# Side-chain replacements in a minibinder against a Massilia Hpt domain

## The starting design and how it sits

The starting design is a 64-residue minibinder that lays two helices against a largely helical site on an Hpt domain-containing protein from an unclassified Massilia. Nothing here is measured in a laboratory: the structures and the effect of every replacement are computed.

Target sequence: MSAPDLQGKVDLMAKLFRGRLPVRFEKMNEALAACQAGAADPQAGLTELHRLLHSLAGAAGTFGLDGLGQQAKEIEHQVAALLANGQHSDADLARIGQALHTLQSKN

Starting binder sequence: SRFLRILYQEIEEFVEDARERVEREARRGGRSAREARREAEEEARLLLRIANEIAQELRRRASQ

Predicted structure:
């Protein structure tokens, strides 16, 4: 396989990644909603949000979307800190939600 | 490698999204669900083939 053939296949996978961004963002919004007061299992929601952000950060960096990857990693770290604390406030979730909204608006 | 791990993870996410699509179509009365399943399976096979070709080429280059 020549270098152009390899790059073409990698570009197809990058296109797949970009095409799935709206679905990823929707799943993140659902996970955030599952963290809200009154939810059945807010820590499970926060864990899923962390998983989604970690996956997004790794994939974005791999497919050459370094800005998206860096922004996702910053939010991932904020979520990880809340998980490590074992609790979170409504203000924490509002901050995360604003960061996710900003992330989505740029992509 | 990390690149290949992430590549196959993206395909897994695609398959999961397709499964949700198939389930939605099944709730609507079935006929379109069979079509969606076939399309999802064909797309998954194509993506896996492409990923395997990338993996083989990267492995070949690493042995140079």
């Amino acid at each position: 396989m020549s270098a152009p053939d390899l790059q073409g296949k990698v570009d197809l996978m990058a296109k797949l990644f970009r095409g799935r961004l709206p679905v990823r963002f929707e799943k993140m919004n659902e996970a955030l909603a599952a963290c809200q007061a009154g939810a059945a299992d807010p820590q499970a929601g926060l864990t899923e949000l962390h998983r989604l952000l970690h996956s997004l950060a790794g994939a974005a960096g791999t497919f050459g979307l370094d800005g998206l990857g860096q922004q996702a990693k910053e939010i991932e770290h904020q979520v990880a800190a809340l998980l490590a604390n074992g609790q979170h406030s409504d203000a924490d979730l509002a901050r995360i939600g604003q960061a996710l909204h900003t992330l989505q608006s740029k992509n | 490698s990390r690149f290949l791990r992430i590549l196959y993870q993206e395909i897994e996410e695609f398959v999961e999204d397709a499964r949700e699509r198939v389930e939605r179509e099944a709730r609507r009365g079935g006929r379109s669900a069979r079509e969606a399943r076939r399309e999802a399976e064909e797309e998954a096979r194509l993506l896996l083939r492409i990923a395997n070709e990338i993996a083989q080429e990267l492995r070949r280059r690493a042995s140079q």

On the binder's first helix, F3, I6, L7 and F14 cover a mostly nonpolar surface formed by target V10, M13, L16, G58, A59, T62 and F63. Three acidic residues on that helix form salt bridges: E10 with target R20 and R24, E13 with target R20 and R51, and D17 with target R20 and K27. On the second helix, L47, I50, I54 and E57 follow the target from L16 back to M1, while E53 pairs with target K9.

Each round modifies the best design so far, called the template, and is compared with it. Replaced positions always belong to the binder, and target residues are identified as such.

## Round 1: E20Q, E53K and E57H

With E20Q, E53K and E57H, the modelled interaction gets much weaker. In the template, E53 pairs with target K9, E57 rests against target M1 and L6, and E20 only grazes target K27. The variant cannot be placed reliably, but turning an attraction to K9 into a likely repulsion is one plausible cause.

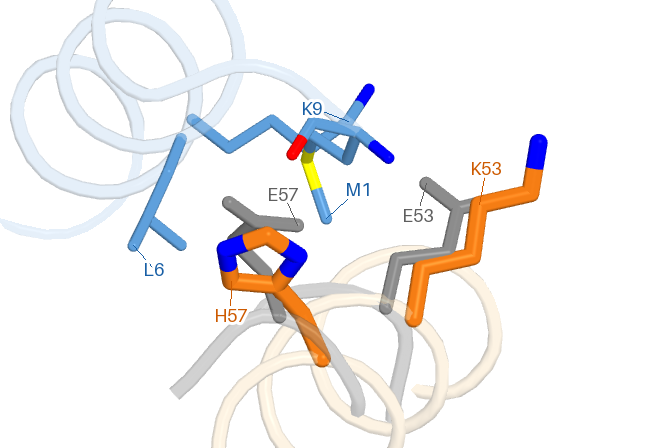
E57H and E53K near target M1, L6 and K9, with old side chains gray, new ones orange and target residues blue. Throughout, dashed lines are the polar contacts of just the one model drawn; some don't hold up in repeat predictions, and the text doesn't count them.

## Round 2: I6T and E13G

I6T and E13G strengthen the modelled interaction. Where isoleucine lay against target G58, A59 and T62, threonine touches A59, T62 and F63 and adds a hydrogen bond to T62, which may suit this partly polar spot. G13 gives up the salt bridges to target R20 and R51, while binder I11 gains contact with target M13. Neither replacement can be credited alone, and both enter the template.

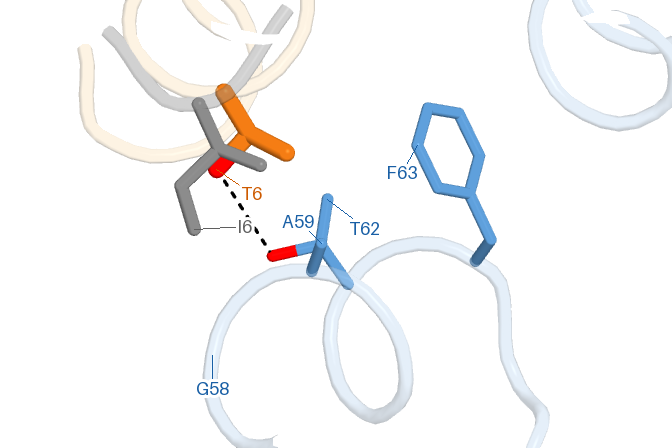
I6T beside target G58, A59, T62 and F63.

## Round 3: D17V and E20R

The modelled interaction weakens sharply with D17V and E20R. In this template, D17 bridges target R20 and K27 and touches V23, while E20 also pairs with K27. No dependable pose emerges, probably because two negative charges leave this basic patch and a positive one arrives.

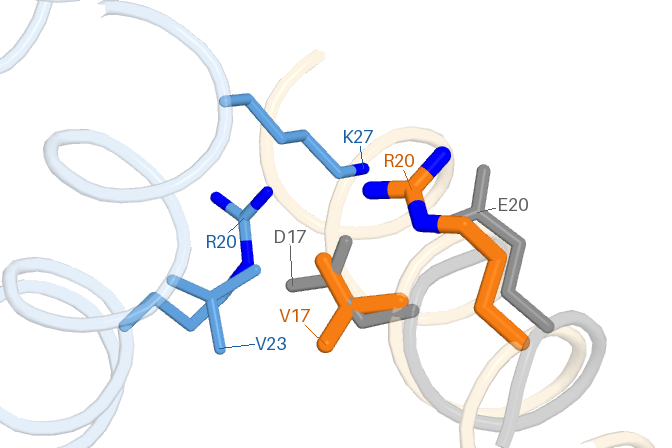
D17V and E20R, overlaid on the template's pose, with target R20, V23 and K27.

## Round 4: S32G and I50V

Together, S32G and I50V give a stronger modelled interaction. Position 32 lies in the binder's loop and has no lasting target contact in either form. V50, one carbon smaller than isoleucine, still meets target K9, L12 and M13. The contacts do not explain the gain, but both replacements are carried forward.

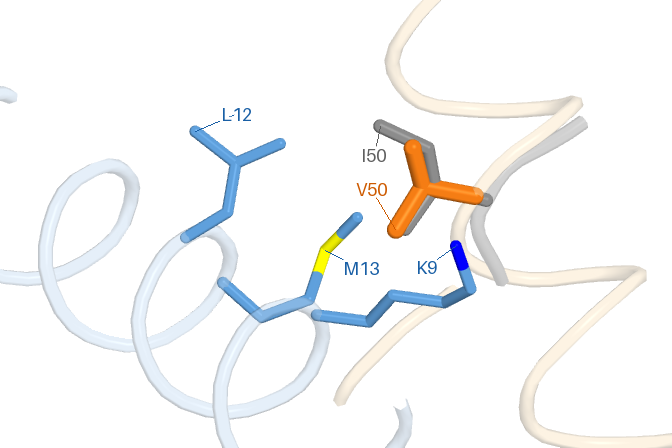
I50V against target K9, L12 and M13.

## Round 5: I11V and E20Y

After I11V and E20Y, the modelled interaction is weaker. The shorter V11 only brushes target M13, and binder L47 loses its contact there too. Y20 trades the salt bridge to target K27 for contacts with V23, K27 and E30, including a hydrogen bond to E30, and binder R24 pairs with target E26. These additions apparently fail to offset the losses.

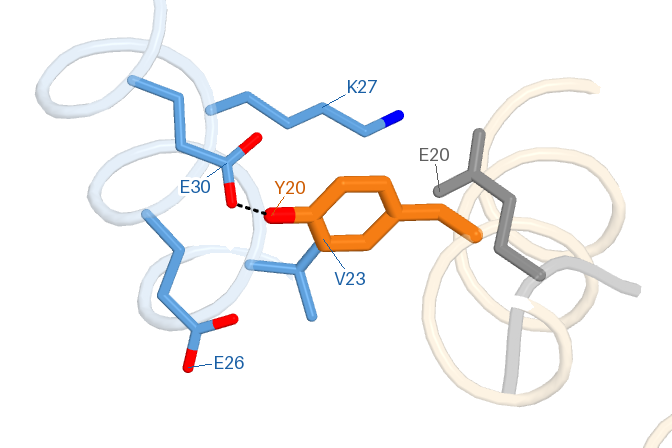
E20Y among target V23, E26, K27 and E30.

## Round 6: F14M and E53L

F14M and E53L leave the modelled interaction far weaker, with no reliable pose. A flexible chain replaces the ring that sat on target L16, and leucine cannot maintain the salt bridge to target K9. Either loss could be responsible.

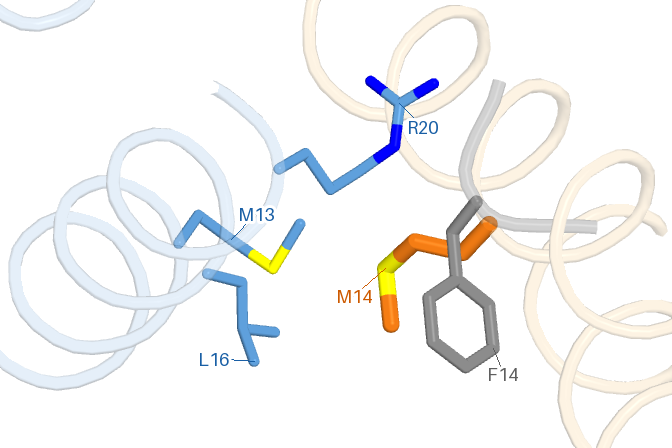
F14M near target M13, L16 and R20.

## Round 7: F3V, L47M and R60S

A large weakening of the modelled interaction follows F3V, L47M and R60S. F3 covered target V10 and T62, whereas valine scarcely reaches T62. M47 retains target L16 but loses L12 and M13, and binder F14 also comes away from L16. R60 had only a marginal contact with target M1, so reduced nonpolar coverage seems the likelier explanation.

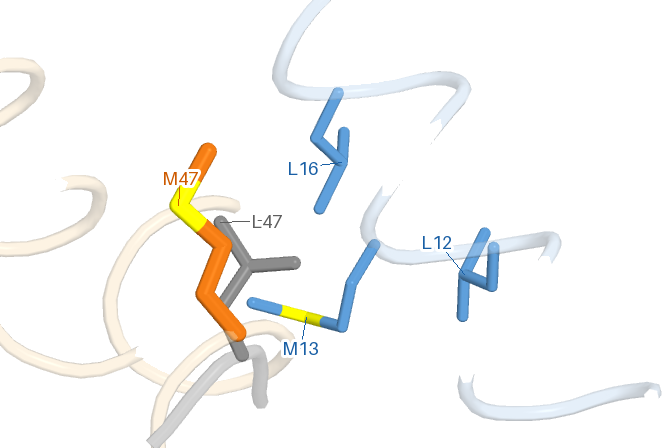
L47M with target L12, M13 and L16.

## Round 8: E10D, I11V and V50D

E10D, I11V and V50D make the modelled interaction much weaker, and the binder's placement becomes uncertain. Shortening E10 may pull its charge away from target R20 and R24, while V11 offers target M13 less surface. D50 puts a charge where valine met target K9, L12 and M13, and burying it would probably be costly.

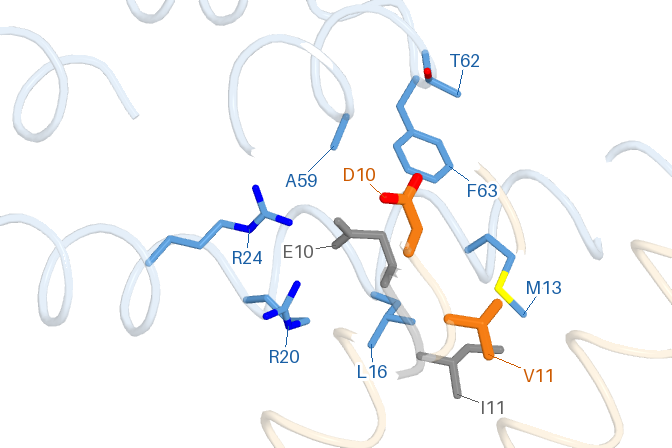
E10D and I11V, overlaid on the template's pose, near target M13, R20, R24 and F63.

## Round 9: A51G, E53T and E57L

The modelled interaction gets far weaker with A51G, E53T and E57L, and no pose can be trusted. Threonine removes the charge facing target K9, and leucine alters the side chain lying on target M1 and L6. A51 hardly touched target M13, but glycine could destabilize the second helix.

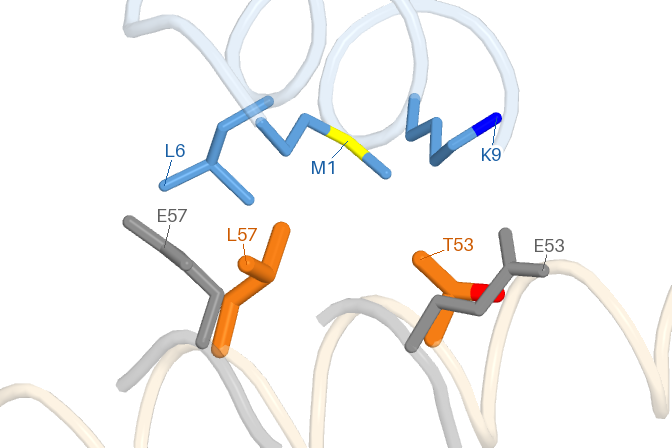
E53T and E57L beside target M1, L6 and K9.

## Round 10: F3M, E10Q and F14Q

Combining F3M, E10Q and F14Q greatly weakens the modelled interaction. Glutamine preserves the length of E10 but lacks its charge for target R20 and R24. The rings that covered target V10, T62 and L16 also disappear. Without a credible pose, these effects cannot be separated.

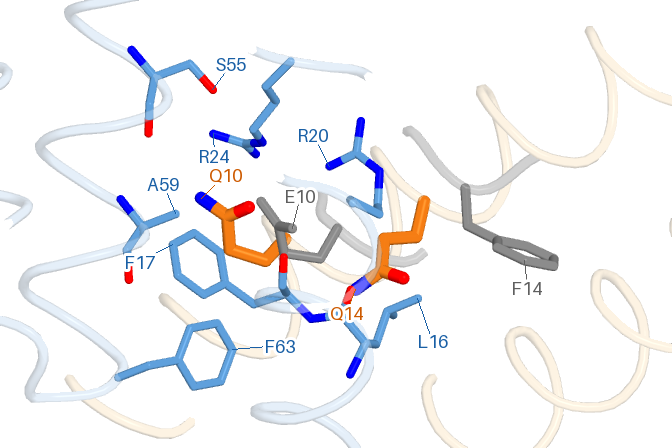
E10Q and F14Q, overlaid on the template's pose, near target L16, R20, R24 and F63.

## Round 11: E10P and E57W

With E10P and E57W, the modelled interaction is much weaker and the pose unresolved. Proline cannot bridge target R20 and R24 and, lacking a backbone amide hydrogen, may kink the first helix. Tryptophan may also be too bulky beside target M1 and L6.

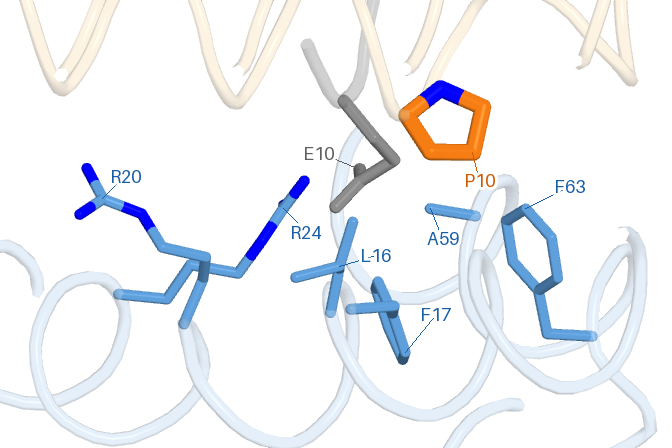
E10P facing target F17, R20, R24 and F63.

## Round 12: I11F and D17S

I11F and D17S produce a far weaker modelled interaction. Despite its size, F11 loses the contact isoleucine made with target M13. S17 forfeits the salt bridges to target R20 and K27, only skimming R20 and V23. Binder E10 gains contact with target F17, and the G13 backbone hydrogen-bonds to target R20, but these seem poor compensation.

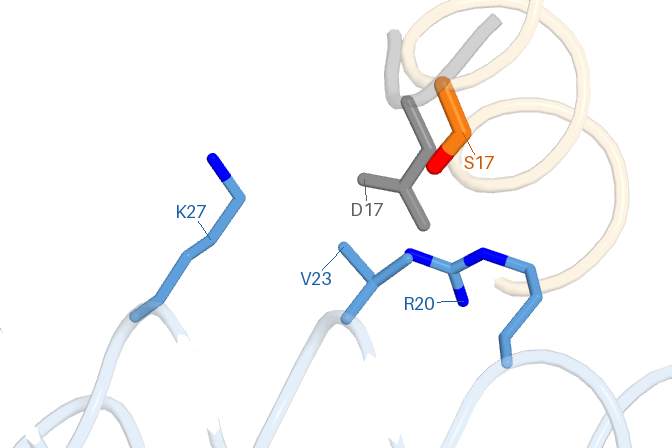
D17S beside target R20, V23 and K27.

## Round 13: E16M and R61K

The modelled interaction becomes weaker with E16M and R61K. M16 loses glutamate's faint contact with target K27. R61 brushed target M1, S2, A3 and L6, of which lysine retains only L6. Such marginal contacts explain little, though less negative charge near the basic patch may contribute.

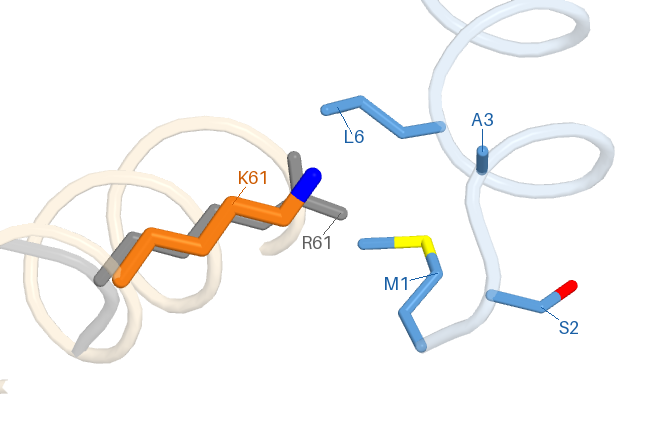
R61K near target M1, S2, A3 and L6.

## Round 14: G13D and E16R

G13D and E16R weaken the modelled interaction. Glycine lightly touched target R20, and aspartate only grazes R20 and R24, forming no salt bridge. R16 loses the slight contact with target K27, and its positive charge may be unwelcome so near the target's basic residues.

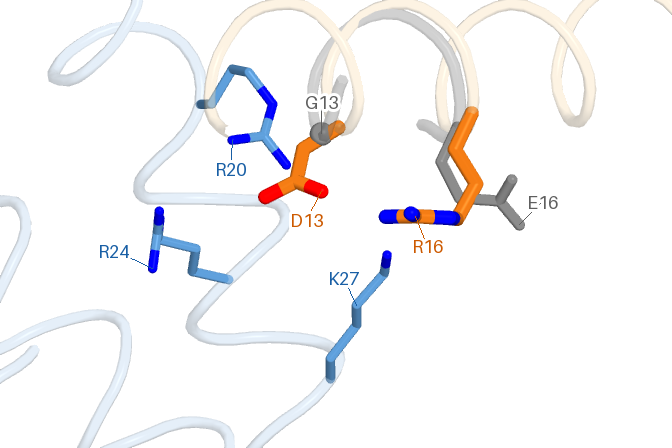
G13D and E16R with target R20, R24 and K27.

## Round 15: R21A, L46F and A51V

With R21A, L46F and A51V, the modelled interaction gets stronger. F46 reaches target L12, where leucine had no stable contact, and V51 sits against target M13, which alanine scarcely met. Position 21 stays clear of the target.

Nearby contacts shift as well. Binder E10 gains target F17, while T6, L47 and V50 lose target F63, M13 and L12, respectively. The larger side chains plausibly cover the nonpolar patch better, although no replacement is isolated. All three join the template.

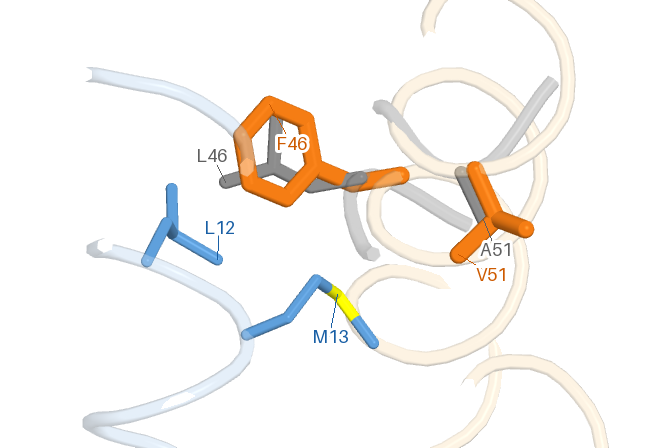
A51V and L46F against target L12 and M13.

## Round 16: E10D and E57N

E10D and E57N yield a much weaker modelled interaction and no dependable pose. Both shorten a side chain. E10 now spans target F17 and F63 while pairing with R20 and R24, a reach aspartate may lack. Asparagine may likewise fall short of target M1 and L6.

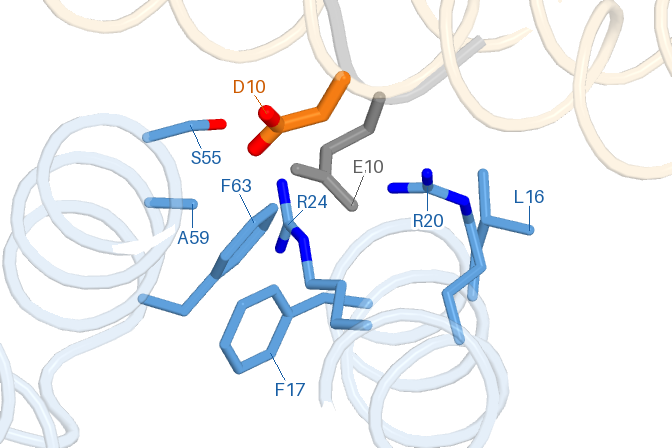
E10D, overlaid on the template's pose, near target F17, R20, R24 and F63.

## Round 17: G13D and F14L

The modelled interaction is weaker after G13D and F14L. D13 makes a backbone hydrogen bond with target R20 but again no salt bridge. L14 loses the ring's contact with target L16, which may account for some of the decline. Elsewhere, binder T6 regains target F63, V50 shifts from target M13 to L12, and D17 leaves target V23.

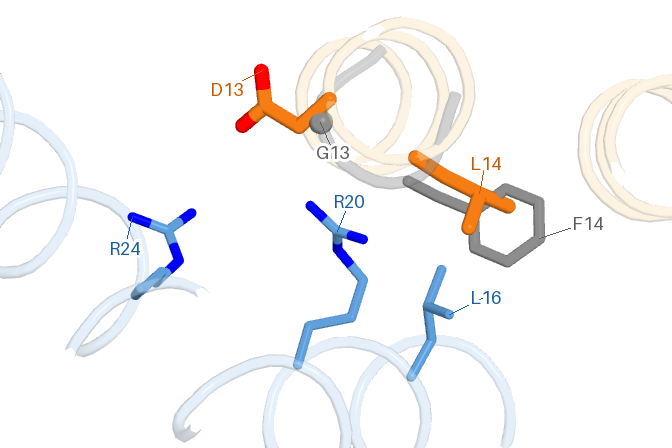
G13D and F14L beside target L16, R20 and R24.

## Round 18: E10D and F46G

Under E10D and F46G, the modelled interaction weakens greatly. Glycine removes the ring lying on target L12 and may loosen the helix, while aspartate shortens the reach toward target R20 and R24. Every variant carrying E10D lacks a reliable pose, this one included, which implicates that replacement without isolating it.

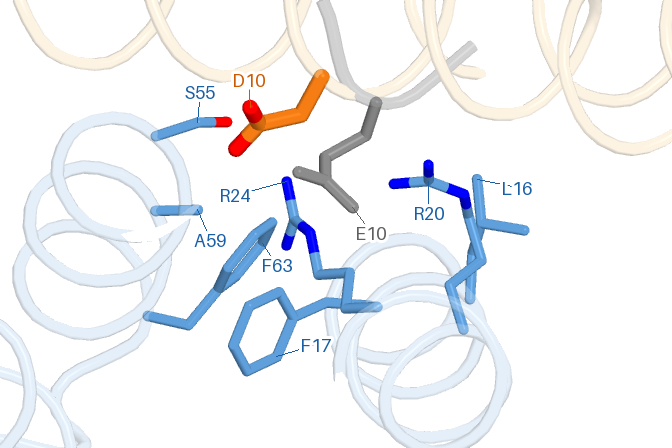
E10D, overlaid on the template's pose, among target L16, F17, R20, R24 and F63.

## Round 19: E10L and E16K

E10L and E16K result in a weaker modelled interaction. Leucine loses the salt bridges to target R20 and R24 but nestles against M13, L16, F17 and F63. This may explain why it fares better than the other replacements here, and suggests that position 10 has a nonpolar role too. K16 brings a like charge close to target K27. Binder E20 loses its salt bridge to that lysine, and F14 and D17 lose target L16 and V23, respectively.

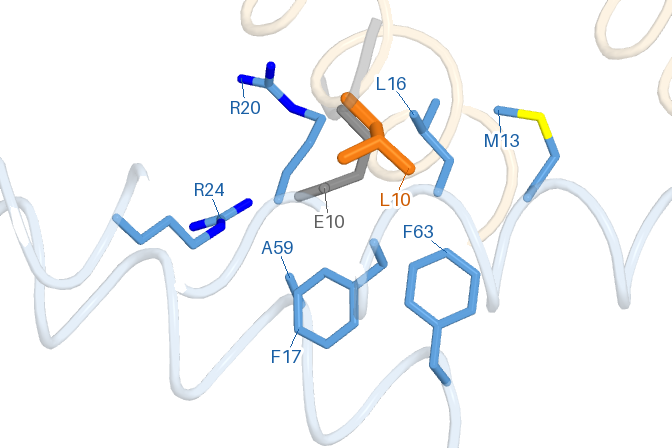
E10L with target M13, L16, F17, R20, R24, A59 and F63.

## The resulting design

The best design comes from round 15 and carries I6T, E13G, R21A, S32G, L46F, I50V and A51V. Its modelled interaction is far stronger than that of the starting design, and its interface is predicted with confidence.

Final binder sequence: SRFLRTLYQEIEGFVEDAREAVEREARRGGRGAREARREAEEEARFLLRVVNEIAQELRRRASQ

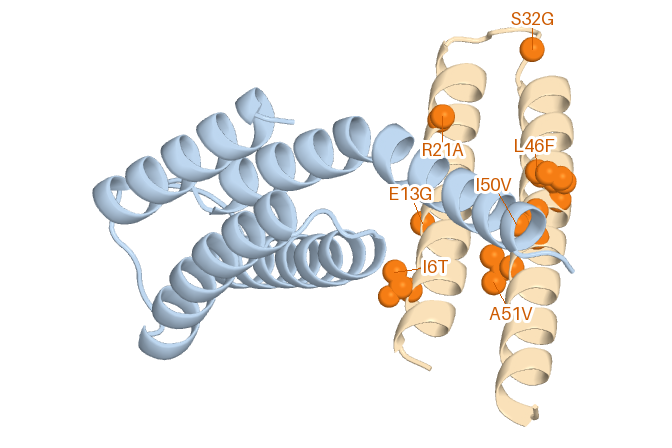
The whole final complex, with the target pale blue, the binder pale orange and side chains that differ from the start shown as orange spheres.

## What this target wants from a binder

Since every round combines replacements, preferences at single positions remain inferences. The predictions favor close nonpolar coverage of target L6, V10, L12, M13, L16 and F63. The binder supplies it through rings at 3, 14 and 46 and aliphatic side chains at 7, 11, 47, 50, 51 and 54. Threonine at 6 adds a hydrogen bond to target T62.

Around that surface, the predictions favor well-placed acids. Binder E10 combines nonpolar contact with salt bridges to target R20 and R24, D17 and E20 serve target R20 and K27, and E53 pairs with target K9. Glutamate is also favored at 57, against target M1 and L6, and more tentatively at 16, whereas glycine suffices at 13.

The changes to avoid, by these predictions, are shortening or neutralizing E10, removing the other paired acids, placing positive charge near target K9 or K27, giving up the rings, and introducing charge into the nonpolar patch or proline into the first helix.